The starting design is a 122-residue nanobody directed at ParE, a plasmid stabilization system protein from Capnocytophaga.

Target: MGKKVKVTWSAVAKIQYYDTLIFWNEHNQSNEYSKKIRAKIKEASSKLSSFPKIGKERPEDREVRQIIVLSHFSLFYRIYEINEDLTEIVIVTFWDNRNDPNKLKF

Starting nanobody: EVQLQASGGGLVQAGGSLRLSCAASGSTSDVNSMAWYRQSPGKERELVAKSLKTLTEYADSVKGRFTISNDAAKNTVDLQMNSLKPEDTAVYYCNAAKKTWTDFTLESHYVWGQGTQVTVSS

Here is the predicted structure of the unmutated complex.
Amino acid sequence: MGKKVKVTWSAVAKIQYYDTLIFWNEHNQSNEYSKKIRAKIKEASSKLSSFPKIGKERPEDREVRQIIVLSHFSLFYRIYEINEDLTEIVIVTFWDNRNDPNKLKF
Amino acid sequence: EVQLQASGGGLVQAGGSLRLSCAASGSTSDVNSMAWYRQSPGKERELVAKSLKTLTEYADSVKGRFTISNDAAKNTVDLQMNSLKPEDTAVYYCNAAKKTWTDFTLESHYVWGQGTQVTVSS
């Protein structure tokens, strides 16, 4: 009998992620960097599924945690203990840390 | 499907050492973290150590005495157990977290190997 973990993405986080990939494809005239971002995001999701509390708690909302990917991007996520056998981790924001921090929302 | 094979258990005197080994076979590309759990009679199964690449987690009762290591090329995870105590007597189970992707959803669930008995005598 094993515990199940799901890692899912909010609609907002998906949009932010795709917008980021599009921006870098156009900026670089190449999809090499966006492929790297995609691979690192899959790696981060795998880490979260096995080590849910690896991200640092946010001071403004301690239920939100943050991990950094490729030095410049953050995944912000929440952990939901649905029942004894199921944990859901929801990525609520995908963020470029060089953006205006006043626009960051969870 | 993923199969796990554990080995290395046995009888040892207190203060001694044992090394457990676990090998994954089958669809190993779906394996995420690997871990060792243990279960004593009348108790629930508890985490001993978990590993994913360089990330590790240990139960407080084994920190400083046990070391988990992995070899991604061989899909193995080993548990070096030093300074063994009678309280470490248990059936030890290897486990793996198996992942499945669906679009933006990652699902993970445990796969278990057969247990191996570790007995520490005084």

Residues are numbered sequentially along each chain, not by an antibody scheme. The nanobody's CDR3 runs beside a target strand, making backbone hydrogen bonds to Val5 and Val7, and reaches the helix carrying Tyr17 and Tyr18. CDR1 hydrogen bonds to the target's Ser46, Ser49 and Ser50, while CDR2 covers its Lys47, Phe51 and Ile54.

All structures and binding changes here are computed, and none has been confirmed by measurement. Each variant is built on the working design, the best so far, and compared with it.

## K53G, K99R and F104L

The binder's Lys53 and Lys99 only graze the target's Glu43 and Ser46, respectively, while Phe104 rests against its Trp9, Lys14, Tyr17 and Tyr18. Do K53G, K99R and F104L together help or hurt binding?

They are predicted to hurt badly. The variant cannot be placed on the target with confidence, so there are no contacts to show which mutation matters.

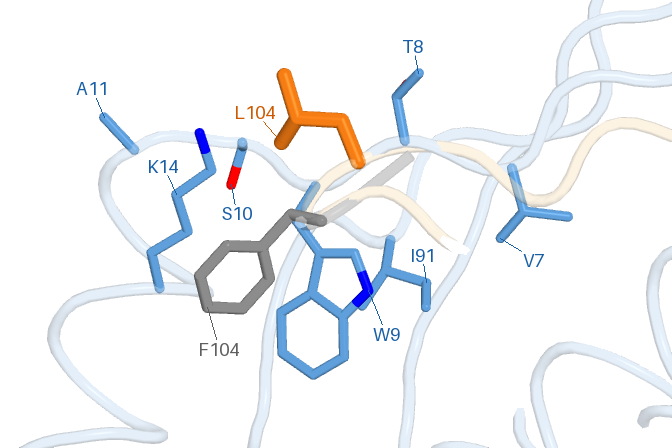
F104L laid onto the earlier design's pose near target Trp9 and Lys14, with the old side chain gray, the new one orange and target residues blue. In every panel, a dashed line is a polar contact in that particular model; the text goes by what most predictions agree on, which may be fewer bonds.

## F104Y and S108N

The binder's Phe104 sits among target aromatics, and Ser108 bonds backbone to backbone with the target's Val5. How would binding shift with F104Y and S108N?

It would probably weaken sharply, and no reliable pose emerges. Both side chains gain a polar group, which may be awkward beside greasy neighbors, but their effects cannot be separated.

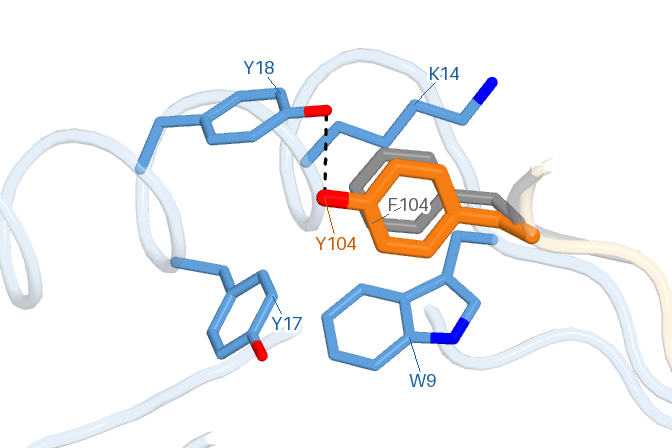
F104Y with target Trp9, Lys14, Tyr17 and Tyr18.

## N32D and S33M

In CDR1, Asn32 hydrogen bonds to the target's Ser49, Ser50 and the backbone of Ser46, and Ser33 also bonds to Ser50. Would a variant with N32D and S33M bind better or worse?

Far worse, by prediction, with no trustworthy pose. Aspartate lacks asparagine's hydrogen bond donor and methionine lacks serine's hydroxyl, so the pair plausibly dismantles this polar network.

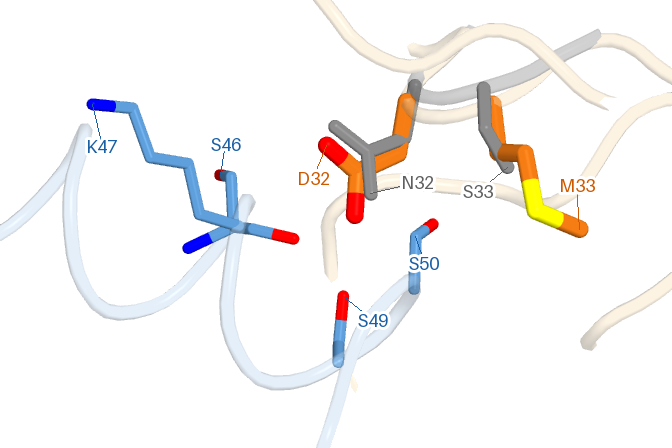
N32D and S33M laid onto the earlier design's pose, near target Ser46, Ser49 and Ser50.

## E107T, S108L and Y110H

Along the target strand, the binder's Glu107 forms a salt bridge with Lys4 and touches Lys6, Ser108 pairs with Val5, and Tyr110 meets Gly2. Is a variant with E107T, S108L and Y110H a poorer binder?

No, it is predicted to be a better one, and it becomes the working design. Thr107 gives up the salt bridge but still touches the target's Lys4. Leu108 keeps the backbone bond and adds side-chain contact with Val5 and Ser49, while His110 gains a hydrogen bond to the backbone of Lys3. The binder's Glu57 also comes against target Phe51. A closer fit along the strand may outweigh an exposed charge pair.

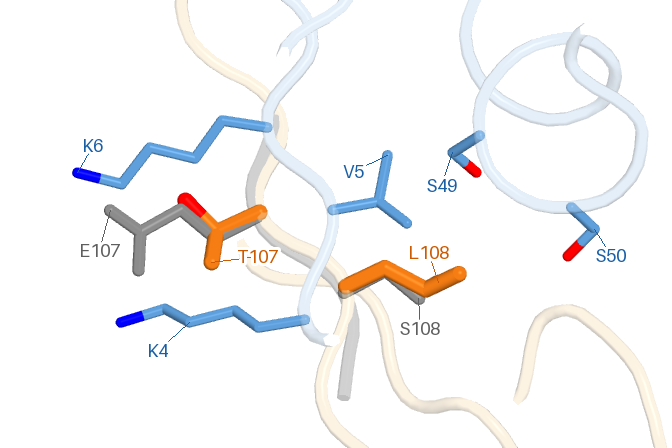
S108L and E107T with target Lys4, Val5, Lys6 and Ser49.

## L52M and F104L

The binder's Leu52 leans on the target's Lys47 and Phe51, and Phe104 still lies against Trp9, Lys14, Tyr17 and Tyr18. Suppose L52M and F104L were present: would binding suffer?

No, it is expected to improve, and both mutations are carried forward. Met52 keeps the old contacts and extends to the target's Ser46, perhaps because it is longer and more flexible. Leu104 loses Lys14 but retains the aromatic neighbors. Either could be responsible, and leucine at 104 is evidently workable despite the first variant.

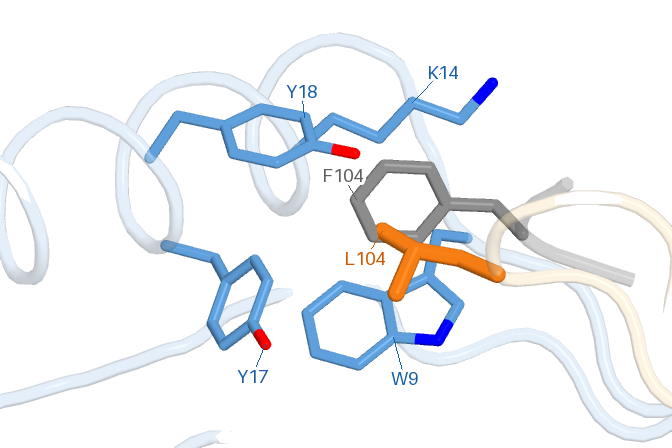
F104L with target Trp9, Lys14, Tyr17 and Tyr18.

## N32S, L104F and L108I

The binder's Asn32 bonds to the target serines, Leu104 meets the aromatic cluster, and Leu108 lies against Val5 and Ser49. What do N32S, L104F and L108I do to affinity?

They lower predicted affinity greatly, leaving no dependable pose. Phenylalanine at 104 was compatible with earlier poses, so suspicion leans toward the short serine or the beta-branched isoleucine.

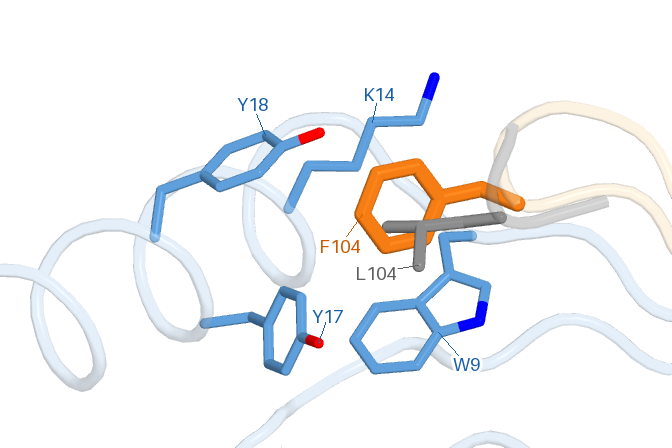
L104F with target Trp9, Lys14, Tyr17 and Tyr18.

## D30N, T54S, D103G and H109T

The binder's Asp30, Thr54 and His109 have no lasting contact with the target, while Asp103 hydrogen bonds to its Tyr18. Do D30N, T54S, D103G and H109T hurt or help?

They help in the prediction, and all four join the working design. Thr109 now touches the target's Lys4, while Asn30, Ser54 and Gly103 make no stable contact. Threonine suits an extended strand and glycine may ease the CDR3 turn, but the contacts explain little of the gain.

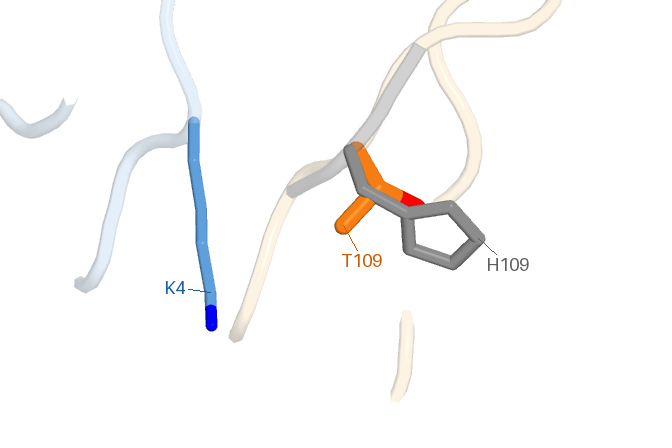
H109T with target Lys4.

## L55H, E57D and L106F

The binder's Leu55 covers the target's Lys47, Phe51 and Ile54, and Glu57 touches Phe51. Leu106 pairs with the Val7 backbone and nestles against Val7, Ser45 and Ser49. How would binding respond to L55H, E57D and L106F?

It would likely weaken a great deal. Those contacts all survive, and Phe106 adds the target's Ser46, so they do not explain the drop. The ring may crowd the space between strand and helix, or histidine may be too polar for the Phe51 patch.

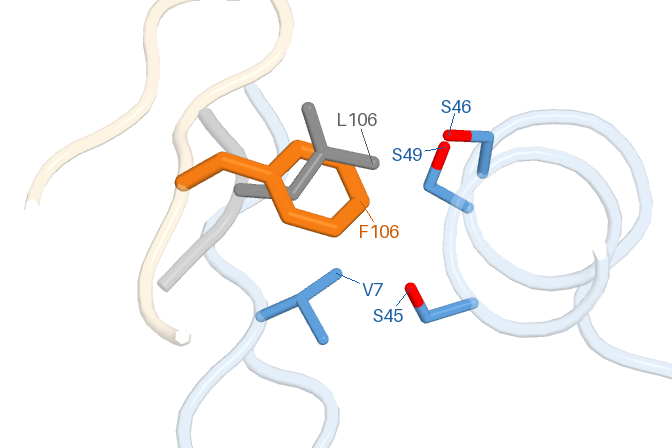
L106F with target Val7, Ser45, Ser46 and Ser49.

## L55A, E57D, T105V and L106Y

The binder's Leu55 and Glu57 flank target Phe51, Thr105 brushes Val7 and Thr8, and Leu106 sits between Val7 and the helix. Is a variant with L55A, E57D, T105V and L106Y a better or worse prospect?

Much worse, with modelled binding falling and no credible pose. Alanine removes hydrophobic surface, and tyrosine again puts a ring at 106. The shared E57D could also contribute to both this loss and the previous one.

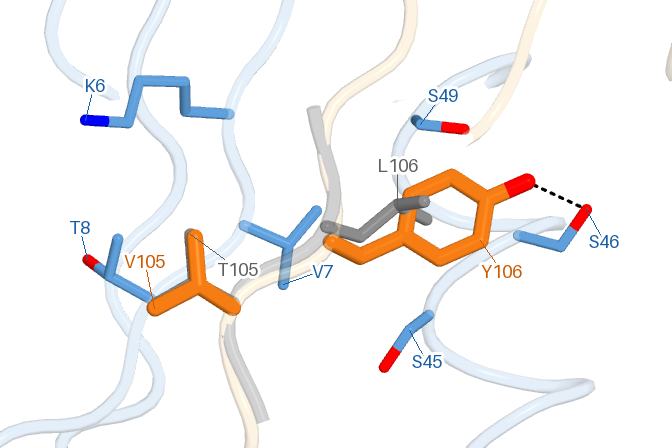
L106Y and T105V with target Val7, Thr8, Ser45 and Ser49.

## M52D, A97S and L108K

The binder's Met52 spans the target's Ser46, Lys47 and Phe51, Ala97 skims Ser50, and Leu108 contacts Val5 and Ser49. Do M52D, A97S and L108K make a poorer binder?

Yes, a far poorer one by computation. Asp52 and Ser97 lose touch with the target, and Lys108 keeps its backbone bond but no longer presses against Val5. The binder's Asn32 also lets go of target Ser46 and Ser49. Charged groups probably substitute badly for these nonpolar contacts.

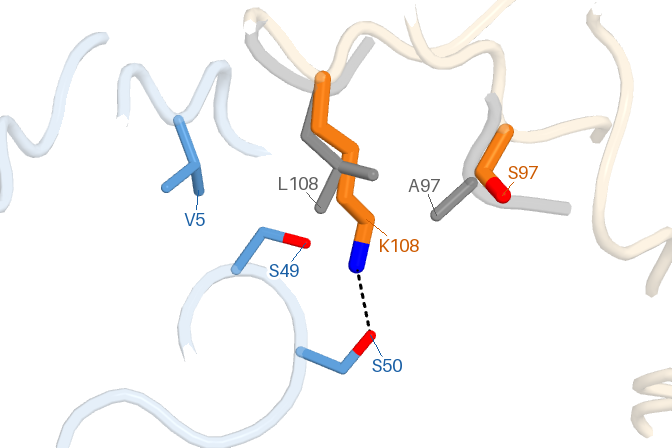
L108K and A97S with target Val5, Ser49 and Ser50.

## W101F, T105N and L108E

The binder's Trp101 lies on the target's Lys42 and Ser45, Thr105 is just within reach of Thr8, and Leu108 adjoins Val5 and Ser49. With W101F, T105N and L108E, would binding be weaker?

Yes, it is predicted to be weaker. Phe101 keeps the same partners, Asn105 bonds to the target's Trp9 backbone, and Glu108 bonds to Ser49. However, the binder's Asn32 loses its bonds to Ser49 and the Ser46 backbone, though it gains another to Ser46. The new bonds may not repay that rearrangement, the smaller ring or the cost of shielding a charge from water.

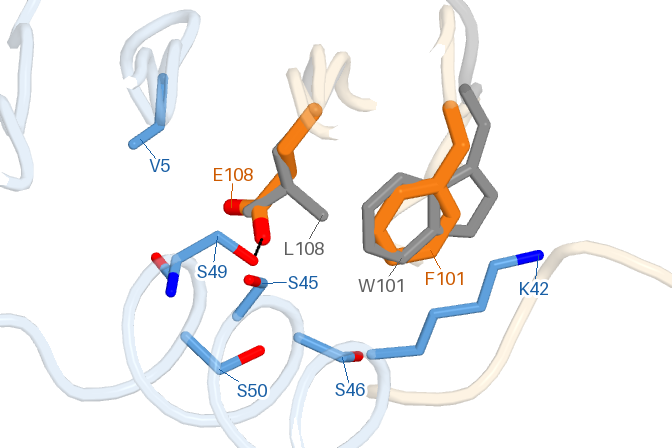
L108E and W101F with target Val5, Lys42, Ser45 and Ser49.

## N32W and T56L

The binder's Asn32 ties the target serines together, while Thr56 has only glancing contact with Phe51. What happens to affinity with N32W and T56L?

Predicted affinity falls steeply. Trp32 still bonds to the target's Ser46 and Ser50 but not Ser49, and Leu56 makes no lasting contact. The binder's Ser33 loses its bond to Ser50 and Met52 loses Ser46, suggesting that the bulky ring displaces its neighbors.

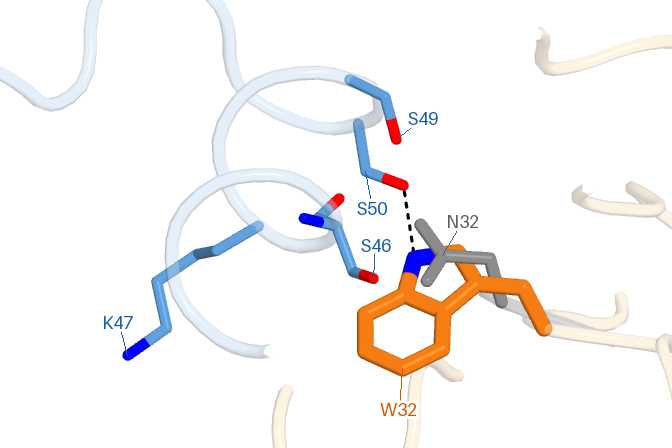
N32W with target Ser46, Lys47, Ser49 and Ser50.

## N32H and H110A

The binder's Asn32 engages the serine cluster, and His110 lies along the target's Gly2 and Lys3, bonding to the Lys3 backbone. Are N32H and H110A a help or a hindrance?

A major hindrance, the prediction says. His32 reproduces asparagine's contacts, but Ala110 only grazes the target's Gly2. The binder's Tyr37 also loses Gly2, and Lys99 loses a bond to Ser46. A loosened hold on the target's N-terminus is a plausible cause, though His32 is not cleared.

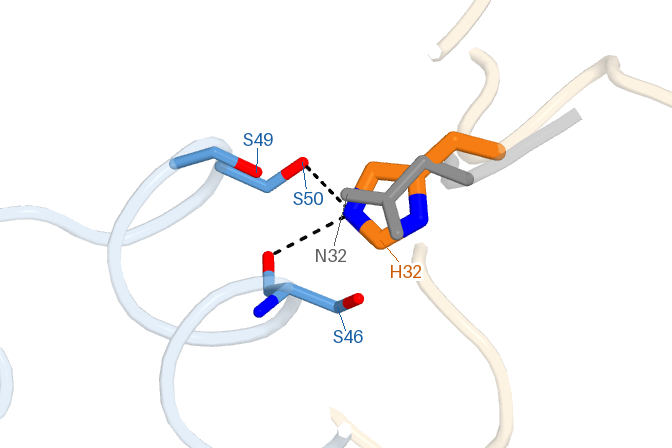
N32H with target Ser46, Ser49 and Ser50.

## N32H, K50L, L104W and T107E

Beside Asn32 and its serine partners, the binder's Lys50 bonds to the target's Ser50 backbone and touches Phe51. Leu104 meets the aromatic cluster, and Thr107 touches Lys4. Where would N32H, K50L, L104W and T107E take binding?

Probably far downward, and no convincing pose is found. Leucine cannot make lysine's side-chain hydrogen bond and tryptophan may be oversized, but no single cause stands out.

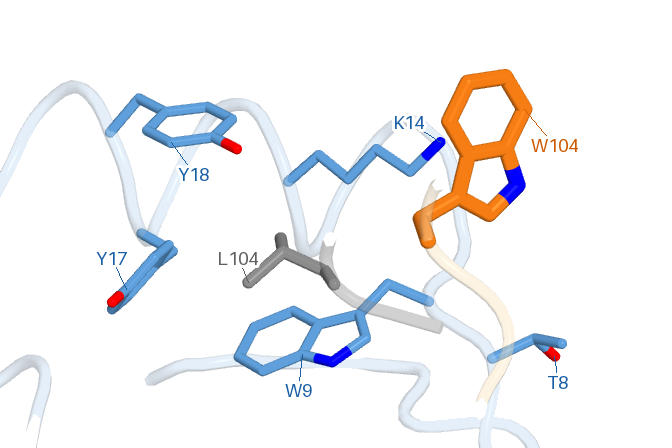
L104W laid onto the earlier design's pose, near target Trp9, Lys14, Tyr17 and Tyr18.

## M52E and L104F

The binder's Met52 rests on the target's Ser46, Lys47 and Phe51, and Leu104 on Trp9, Tyr17 and Tyr18. Would M52E with L104F bind better or worse?

Far worse, according to the prediction. Phe104 regains the target's Lys14. Glu52 bonds to Ser50 and keeps Phe51, but leaves Ser46 and Lys47, and the binder's Asn32 loses Ser46 and Ser49. The variant with Asp52 showed the same disruption, hinting that an acid here unsettles the serine network.

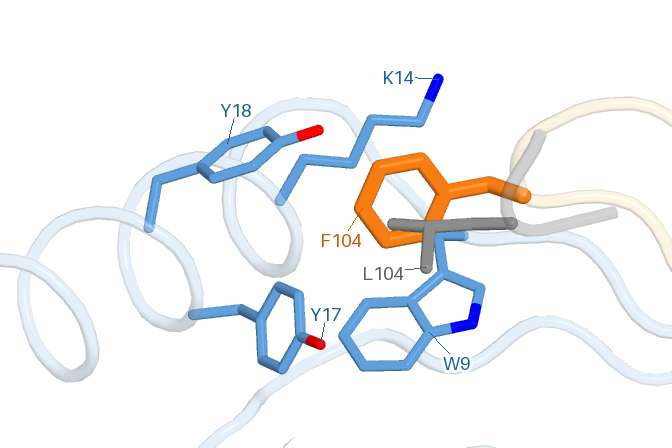
L104F with target Trp9, Lys14, Tyr17 and Tyr18.

## N32T and T56Q

The binder's Asn32 bonds to the target's Ser46, Ser49 and Ser50, and Thr56 sits at the fringe of Phe51. Is a variant with N32T and T56Q a poorer binder?

Yes, it is predicted to be much poorer. Thr32 only brushes the target's Ser46 and Ser50, while Gln56 stays peripheral. Threonine probably lacks the reach to replace asparagine's hydrogen bonds.

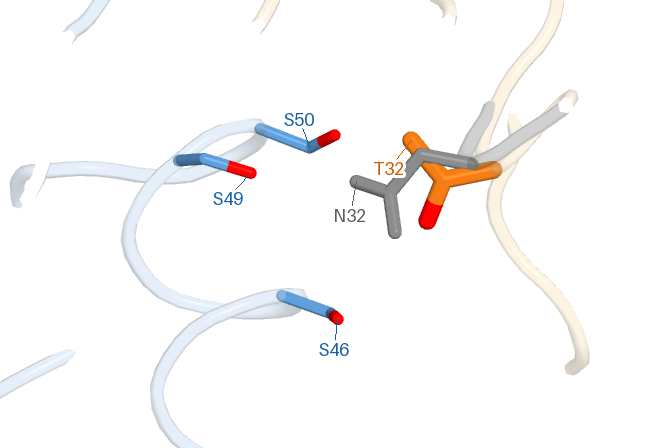
N32T with target Ser46, Ser49 and Ser50.

## L55Q and L106M

The binder's Leu55 touches the target's Lys47, Phe51 and Ile54, and Leu106 touches Val7, Ser45 and Ser49. Suppose they became L55Q and L106M: would binding decline?

Yes, a decline is expected. Gln55 loses the target's Lys47. Met106 keeps the backbone bond, but its side chain trades Val7 for Ser46. Leucine's branched, nonpolar shape may fit one or both sites better.

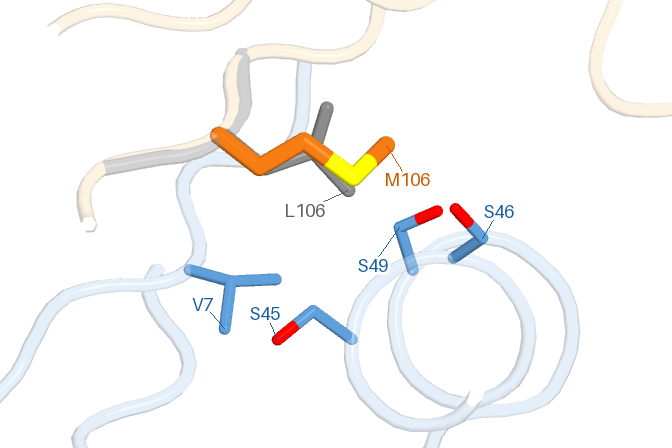
L106M with target Val7, Ser45, Ser46 and Ser49.

## M52L, K53G, K99E and T107V

The binder's Met52 reaches target Ser46, Lys47 and Phe51, Lys53 has no regular partner, Lys99 bonds to Ser46, and Thr107 touches Lys4. What do M52L, K53G, K99E and T107V do to affinity?

They leave predicted affinity about the same, so the working design stands. Leu52 gives up the target's Ser46, Glu99 still bonds to it, Val107 still meets Lys4, and Gly53 stays clear. These positions appear to have some latitude, although opposing effects could cancel.

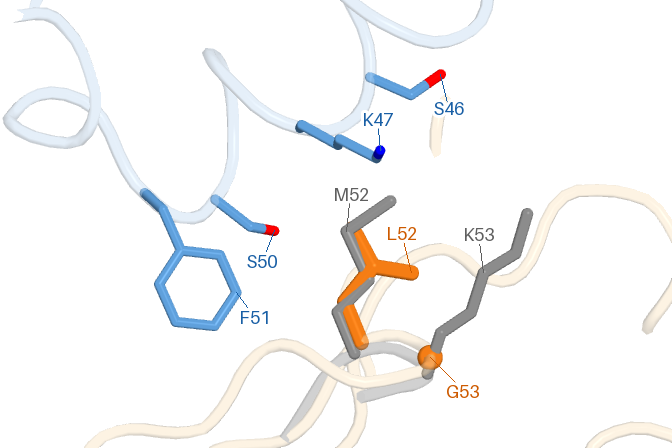
M52L and K53G with target Ser46, Lys47, Ser50 and Phe51.

## What this target wants

The best design carries D30N, L52M, T54S, D103G, F104L, E107T, S108L, H109T and Y110H. It is predicted to bind far better than the start, with a confidently modelled interface.

Best design: EVQLQASGGGLVQAGGSLRLSCAASGSTSNVNSMAWYRQSPGKERELVAKSMKSLTEYADSVKGRFTISNDAAKNTVDLQMNSLKPEDTAVYYCNAAKKTWTGLTLTLTHVWGQGTQVTVSS

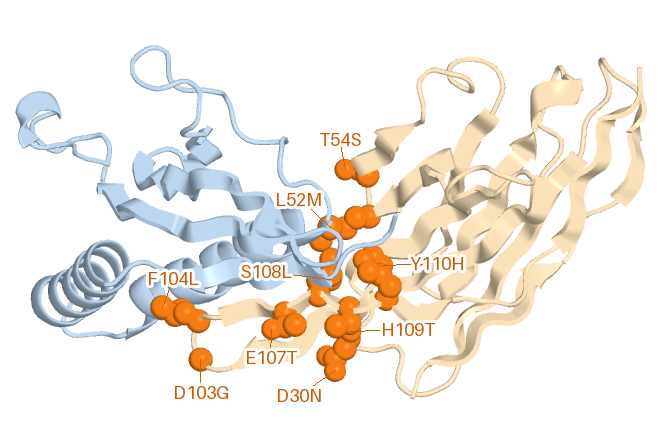
The whole final complex, with the target pale blue, the binder pale orange and side chains that differ from the start as orange spheres.

Because mutations always came in groups, preferences at single positions are inferences. The predictions favor a CDR3 that pairs with the target's Val7 and Val5 through leucines at 106 and 108, with threonines at 107 and 109 beside Lys4 and His110 at the Lys3 backbone. The binder's Leu104 suits the target's aromatic cluster, and Trp101 covers Lys42 and Ser45. The salt bridge to Lys4 appears dispensable.

At the target's serines, the predictions favor the binder's Asn32, supported by Ser33 and Lys50; every variant replacing Asn32 fares far worse. Around target Phe51, they favor nonpolar side chains, with methionine or leucine at binder position 52 and leucine at 55.

They disfavor variants with acids at 52, polar or tiny residues at 55, rings at 106, charges at 108 or alanine at 110. An extra hydrogen bond is no assurance of better predicted binding, especially when the network around the binder's Asn32 gives way.